The surface that the binder covered on the pesticin immunity protein from Brevundimonas was built from loops, a short helical stretch and parts of several strands, with aromatic and aliphatic side chains lying among charged ones. All structures and outcomes here were computed, and none has experimental backing.

The target sequence was: MFLASLALAAGLCVAQPSAEEVLRGLDMTSFRNSLQPRRAPGLKRPADWDFTEASSSGDSFYLTRRFDGRDDWVIGLRIIRSEPDGAVACFSDRTLNGGSYLAFQAIRIVRDPAGGYRVAEDDLDEASCRPAPGRG

The starting 68-residue minibinder was: SEREKYIEKAEEELIKSYKKLKKENPGLSPNELVKKLKKKNPKYFSPDIDSKYQRYFGWFTVYLKKVV

Co-folded model of the target and the binder:
Amino acid sequence: MFLASLALAAGLCVAQPSAEEVLRGLDMTSFRNSLQPRRAPGLKRPADWDFTEASSSGDSFYLTRRFDGRDDWVIGLRIIRSEPDGAVACFSDRTLNGGSYLAFQAIRIVRDPAGGYRVAEDDLDEASCRPAPGRG
Amino acid sequence: SEREKYIEKAEEELIKSYKKLKKENPGLSPNELVKKLKKKNPKYFSPDIDSKYQRYFGWFTVYLKKVV
Repeated sequence: MFLASLALAAGLCVAQPSAEEVLRGLDMTSFRNSLQPRRAPGLKRPADWDFTEASSSGDSFYLTRRFDGRDDWVIGLRIIRSEPDGAVACFSDRTLNGGSYLAFQAIRIVRDPAGGYRVAEDDLDEASCRPAPGRG
Repeated sequence: SEREKYIEKAEEELIKSYKKLKKENPGLSPNELVKKLKKKNPKYFSPDIDSKYQRYFGWFTVYLKKVV
């Protein structure tokens, strides 16, 4: 009885993940739908996929890919709510080099036992995860 | 599935094209090779294809540069 009570009290101090921590640590190959990049050794996190230029706006954190001296793709994350083993977040994906493509999806993210984060569930129904007004 | 068959065929074609470009242009950087690859393979890199495939092939170019 005391051990169970002490463990519960100690568990209340677990730090909440930030959007930056989650996105930088996200295994991009862990998506369960057609957004999944091909698996390969050494290609997991956004930086491995050339998403290296960080920025923030409001509660969102972004990583931008540069190609041929230009920004050409942006991925983003905003925490919707924390969970004991991760978060529910809004993931965004936008091209910068020829179109007005913009996609949002709500995802459940969990801590990976090997370190970092992975997508546990995608395409969640979250009203707060939508395109900005006036976009297609 | 049809989507899996399409992706598998595209990957085989792009790997072959990238390897050929790399062989023919040993002095070009991976980024320069990808620029040529896109011009030689417009059916996979055209703005007119379905956006999910545009995104997938955008990711695949990083695979080519770093693995192939």

The binder's third helix supplied most of the contacts, while its second lay against the target's Phe67 and Asp68 and its first reached the target's Arg38. Each design was compared with its parent, the best sequence up to that point.

R55L, in the third helix, was predicted to leave the binder holding the target about as tightly. Arg55 had formed a salt bridge with the target's Asp93 and a hydrogen bond to Tyr101. Leucine lost both, and the contact with Leu35, but still rested against Trp73 and Tyr101, which may have sufficed here. The parent was retained.

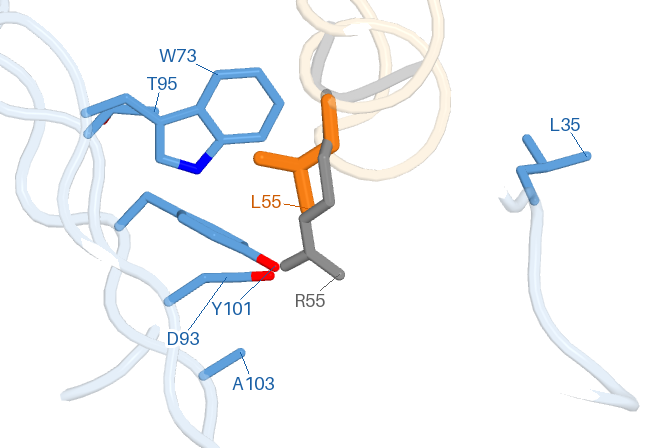
R55L, with the old side chain in gray, the new in orange, and target residues including Trp73, Asp93 and Tyr101 in blue. In every panel, a dashed line is a polar contact in that particular model; the text counts only contacts that most of the models share.

Between the parent and the W59V design, neither was predicted to be clearly the better binder. Trp59, midway along the third helix, had sat among the target's Met28, Pro37, Trp49 and Phe51, whereas valine reached only Trp49. A new hydrogen bond from the binder's Tyr63 to the target's Arg38 perhaps compensated. The change was not kept.

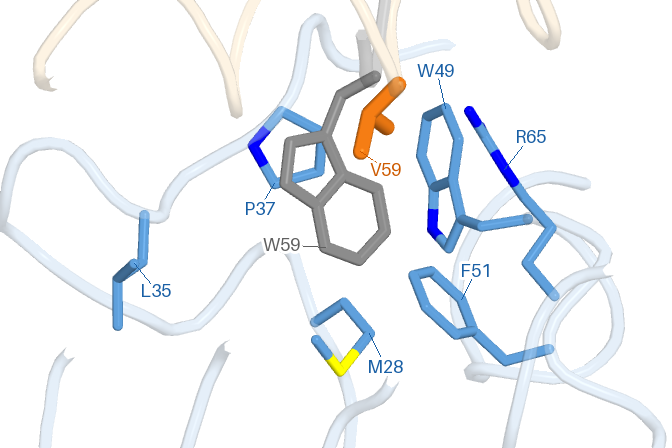
W59V among the target's Met28, Pro37, Trp49 and Phe51.

In the K66I design, predicted binding was diminished. Near the end of the third helix, Lys66 had touched the target's Leu43, hydrogen-bonded to the Asp48 backbone and paired with Asp50. Isoleucine could not be placed reliably, so blaming the loss of those polar bonds is only an inference. Lysine stayed.

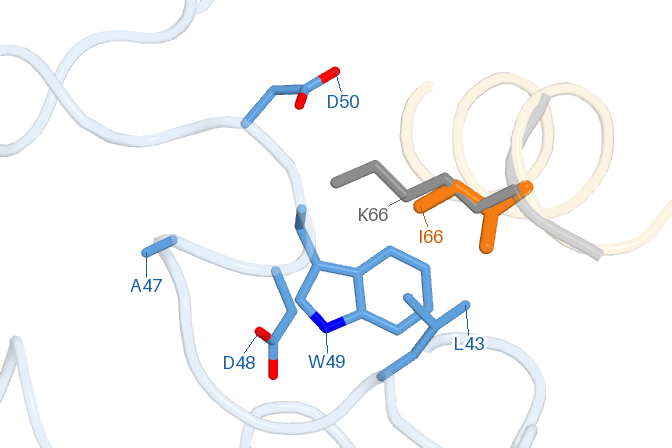
K66I beside the target's Leu43, Asp48 and Asp50.

The predicted effect of W59F was much stronger binding. Phenylalanine kept tryptophan's contacts with the target's Met28, Pro37, Trp49 and Phe51 and added Trp73, while the binder's Tyr56 settled against the target's Gln36. Since valine had brought no gain, this hydrophobic pocket seemed to prefer a compact ring over simply a smaller residue. This design became the parent.

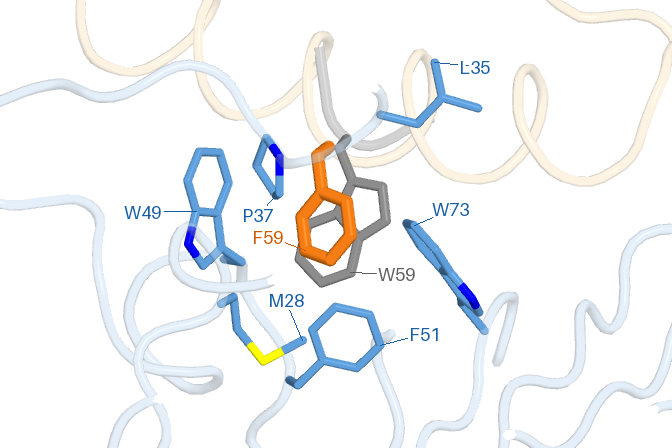
W59F among the target's Met28, Pro37, Trp49, Phe51 and Trp73.

Owing to V67K, the modelled complex strengthened. Val67, at the tip of the third helix, had only grazed the target's Ala40 and Leu43. The longer lysine lay against both and hydrogen-bonded to the Pro41 backbone, apparently using both its hydrocarbon stem and its amine. The binder's Val62 also met the target's Asp50, and the change was carried forward.

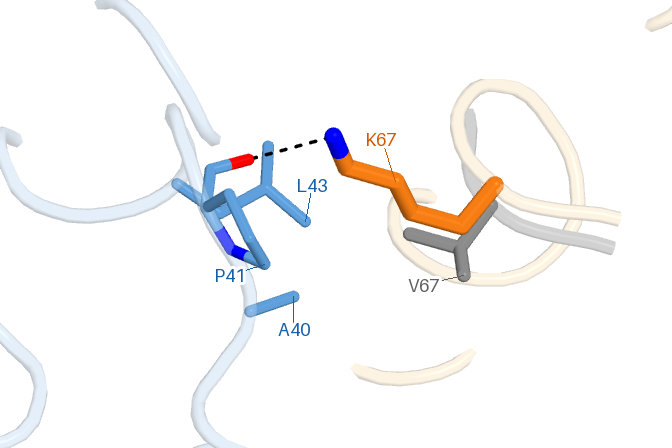
V67K beside the target's Ala40, Pro41 and Leu43.

E11W, in the first helix, was computed to leave the binder holding the target far less tightly. Glu11 had formed a salt bridge with the target's Arg38. Tryptophan could lean on that arginine but offered no countercharge, which presumably explained the loss. Glutamate was retained.

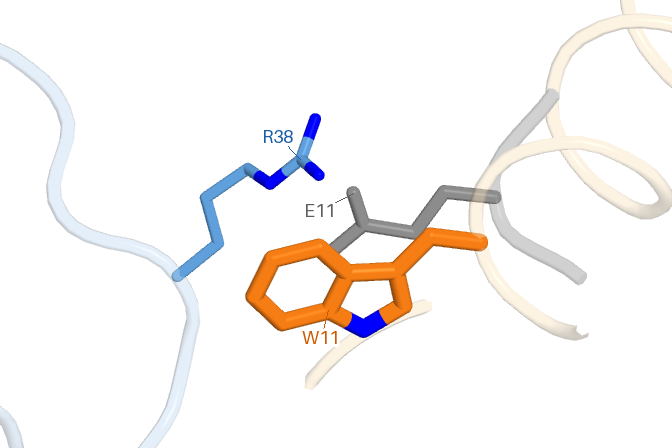
E11W next to the target's Arg38.

Of the parent and the K38M design, neither came out clearly ahead in predicted binding. Methionine lay against the target's Phe67 from the second helix, as lysine had, suggesting that the charge there was dispensable. The binder's Ile7 picked up the target's Leu35 without evident benefit, and the parent stood.

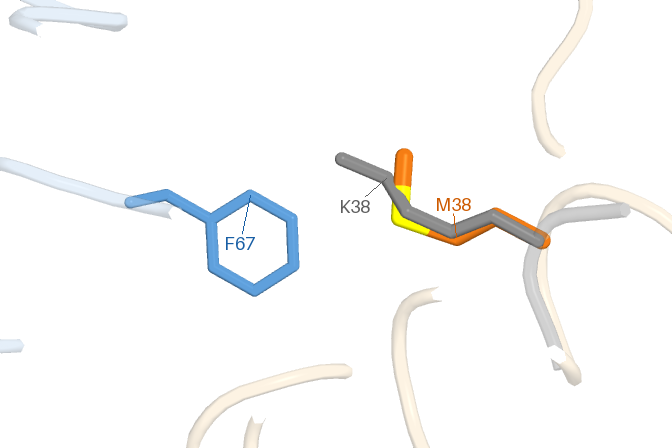
K38M next to the target's Phe67.

With K38A, computed binding was diminished. Alanine made no lasting contact with the target, although the binder's Ile7 again reached the target's Leu35. Taken with the methionine result, this suggested that position 38 needed enough length to reach the target's Phe67. The change was dropped.

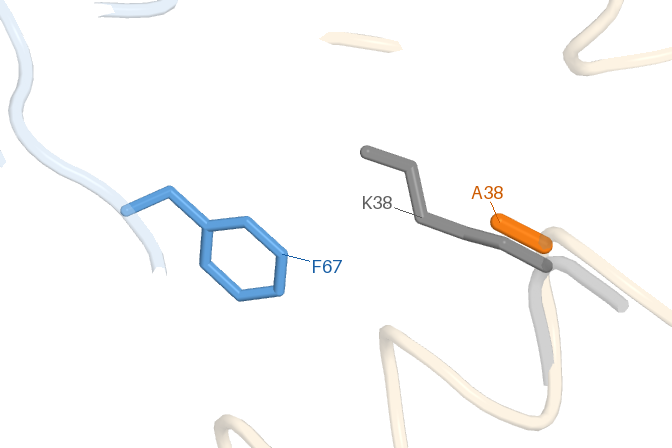
K38A next to the target's Phe67.

When R55L was made on the parent carrying W59F and V67K, its predicted effect was weaker binding. Leucine touched the target's Leu35 and Trp73 but gave up the Asp93 salt bridge, and the binder's Phe59 lost the target's Met28. The same change had been tolerated earlier, so its cost seemed to depend on the surrounding sequence, perhaps on how Phe59 sat. Arginine stayed.

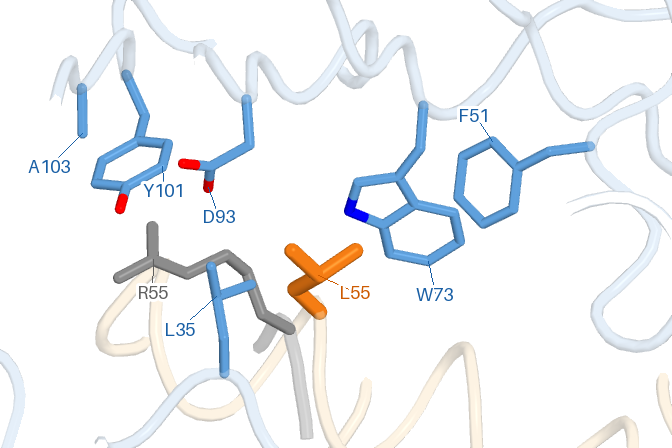
R55L among the target's Leu35, Trp73, Asp93 and Tyr101.

With S51P, the complex was predicted to strengthen. Proline, at the start of the third helix, lay against the target's Tyr101 as serine had. The new contacts came from the binder's Gln54, which met the target's Gly99 and hydrogen-bonded to the backbone and side chain of Ser100. Proline often suits a helix's first turn, and its rigidity may have helped position Gln54. This design became the parent.

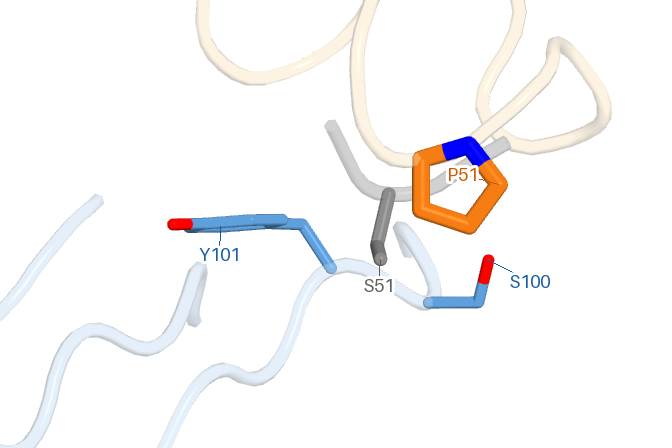
S51P beside the target's Ser100 and Tyr101.

K66L was predicted to leave the binder far more loosely bound. Leucine merely brushed the target's Leu43 and Asp48, losing lysine's hydrogen bond to the Asp48 backbone and its salt bridge with Asp50. The binder's Gln54 also let go of the target's Gly99 and Ser100. As with isoleucine, a hydrocarbon seemed a poor match for this acidic patch, and lysine was kept.

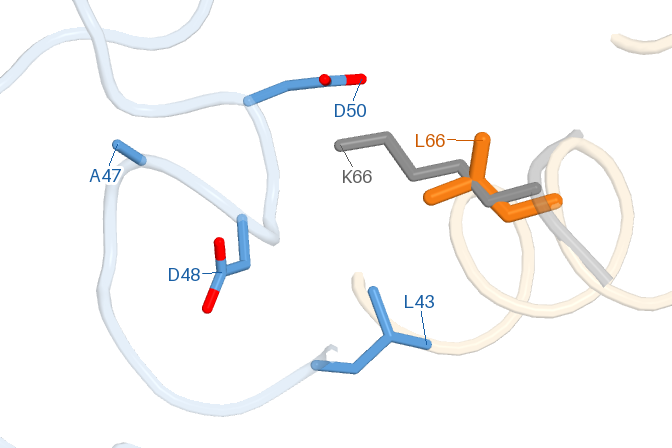
K66L beside the target's Leu43, Asp48 and Asp50.

Of the parent and the K67Y design, the better predicted binder was the parent, which was retained. Local contacts did not explain this: tyrosine kept the target's Ala40 and Leu43 and the Pro41 hydrogen bond, and even added packing against Pro41, while the binder's Lys66 gained Leu43. The cost may have lain farther off, where the binder's Gln54 lost the target's Gly99 and Ser100.

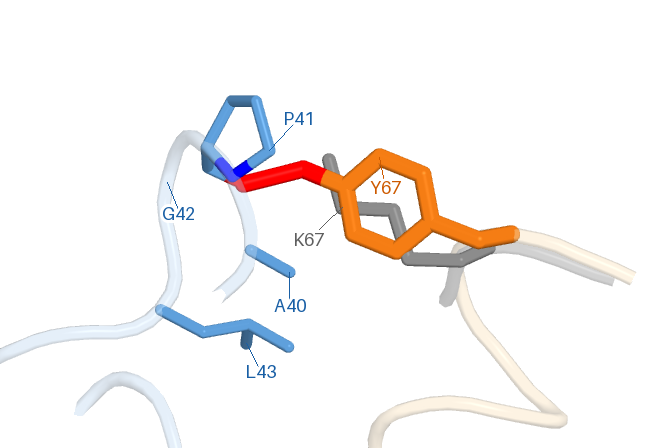
K67Y beside the target's Ala40, Pro41 and Leu43.

In the Y53S design, expected binding was reduced. Tyr53, early in the third helix, had rested against the target's Leu35, whereas the small, polar serine found no stable partner. The binder's Gln54 contacts with the target's Gly99 and Ser100 disappeared too, so either loss could have contributed. Tyrosine stayed.

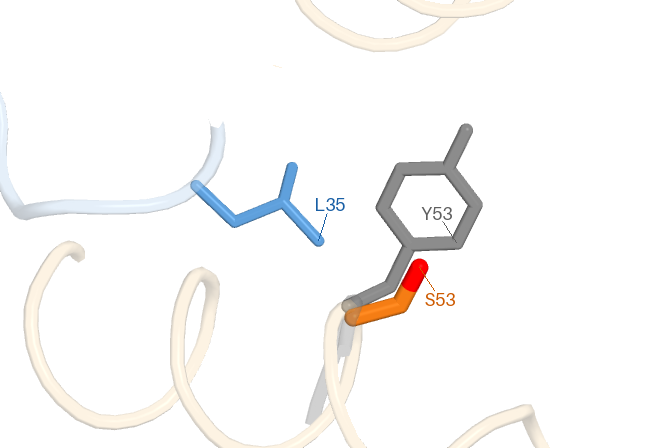
Y53S next to the target's Leu35.

The computed effect of K52M was neither stronger nor weaker binding. Both side chains reached from the third helix to the target's Leu35, a nonpolar contact that a methionine or a lysine's stem could presumably make equally well. The parent was unchanged.

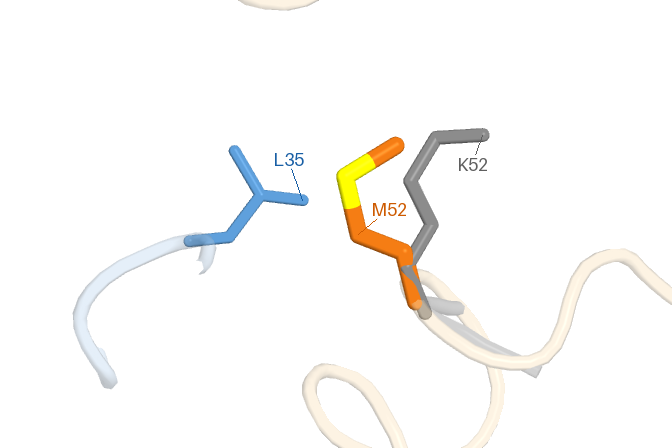
K52M next to the target's Leu35.

After R3D, the modelled complex held together much as before. Despite the reversed charge, this first-helix position still touched the target's Leu35. The binder's Arg55 lost its hydrogen bond to the target's Tyr101 at no apparent cost. The change was not adopted.

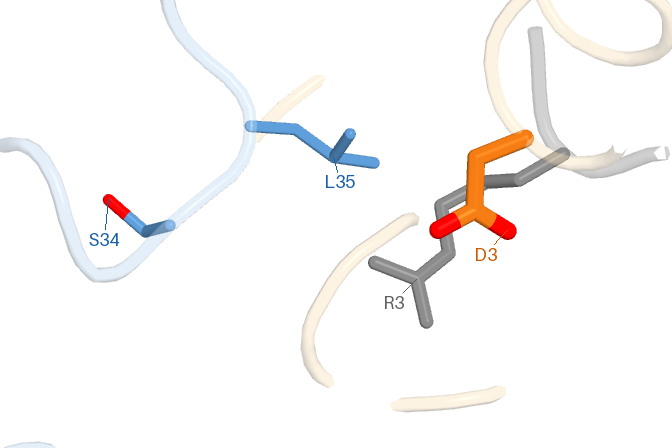
R3D beside the target's Ser34 and Leu35.

Y63E was predicted to leave the binder holding the target less tightly. From the third helix, Tyr63 had hydrogen-bonded to the target's Arg38 and lain across Arg38, Ala40 and Leu43. Glutamate kept only Ala40 and formed no salt bridge with the arginine, while the binder's Lys67 lost its own Ala40 contact. A negative charge seemed no substitute for the ring, and tyrosine was retained.

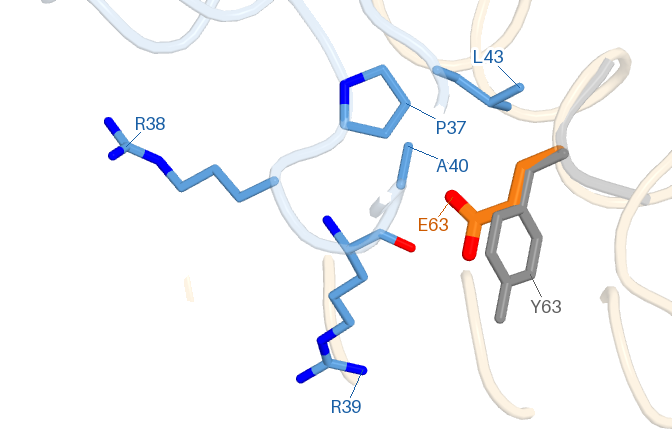
Y63E among the target's Arg38, Ala40 and Leu43.

The best design overall carried S51P, W59F and V67K. It was predicted to bind far better than the start, with a confidently modelled interface.

Its sequence was: SEREKYIEKAEEELIKSYKKLKKENPGLSPNELVKKLKKKNPKYFSPDIDPKYQRYFGFFTVYLKKKV

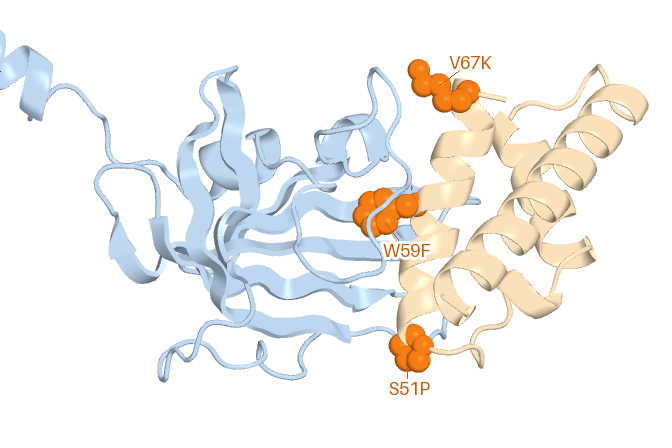
The whole final complex, with the target in pale blue, the binder in pale orange and the side chains changed by S51P, W59F and V67K as orange spheres.

The predictions favored a binder whose third helix placed phenylalanine at position 59, rather than tryptophan or valine, among the target's Met28, Pro37, Trp49, Phe51 and Trp73. Around that pocket they favored complementary charges: the binder's Glu11 for the target's Arg38, Lys66 for Asp50 and the Asp48 backbone, and, in the improved parent, Arg55 for Asp93. The target's loop from Leu35 to Leu43 was best served by tyrosines at binder positions 53 and 63 and lysine at 67. Proline was preferred at 51, possibly for helping the binder's Gln54 reach the target's Ser100, and position 38 called for a long side chain against the target's Phe67.

Binder positions 3 and 52 tolerated the changes tried. What the predictions argued against was replacing the salt-bridging residues with hydrophobic ones, exchanging either of those tyrosines for a smaller polar residue, trimming position 38 to alanine, or putting tyrosine at 67.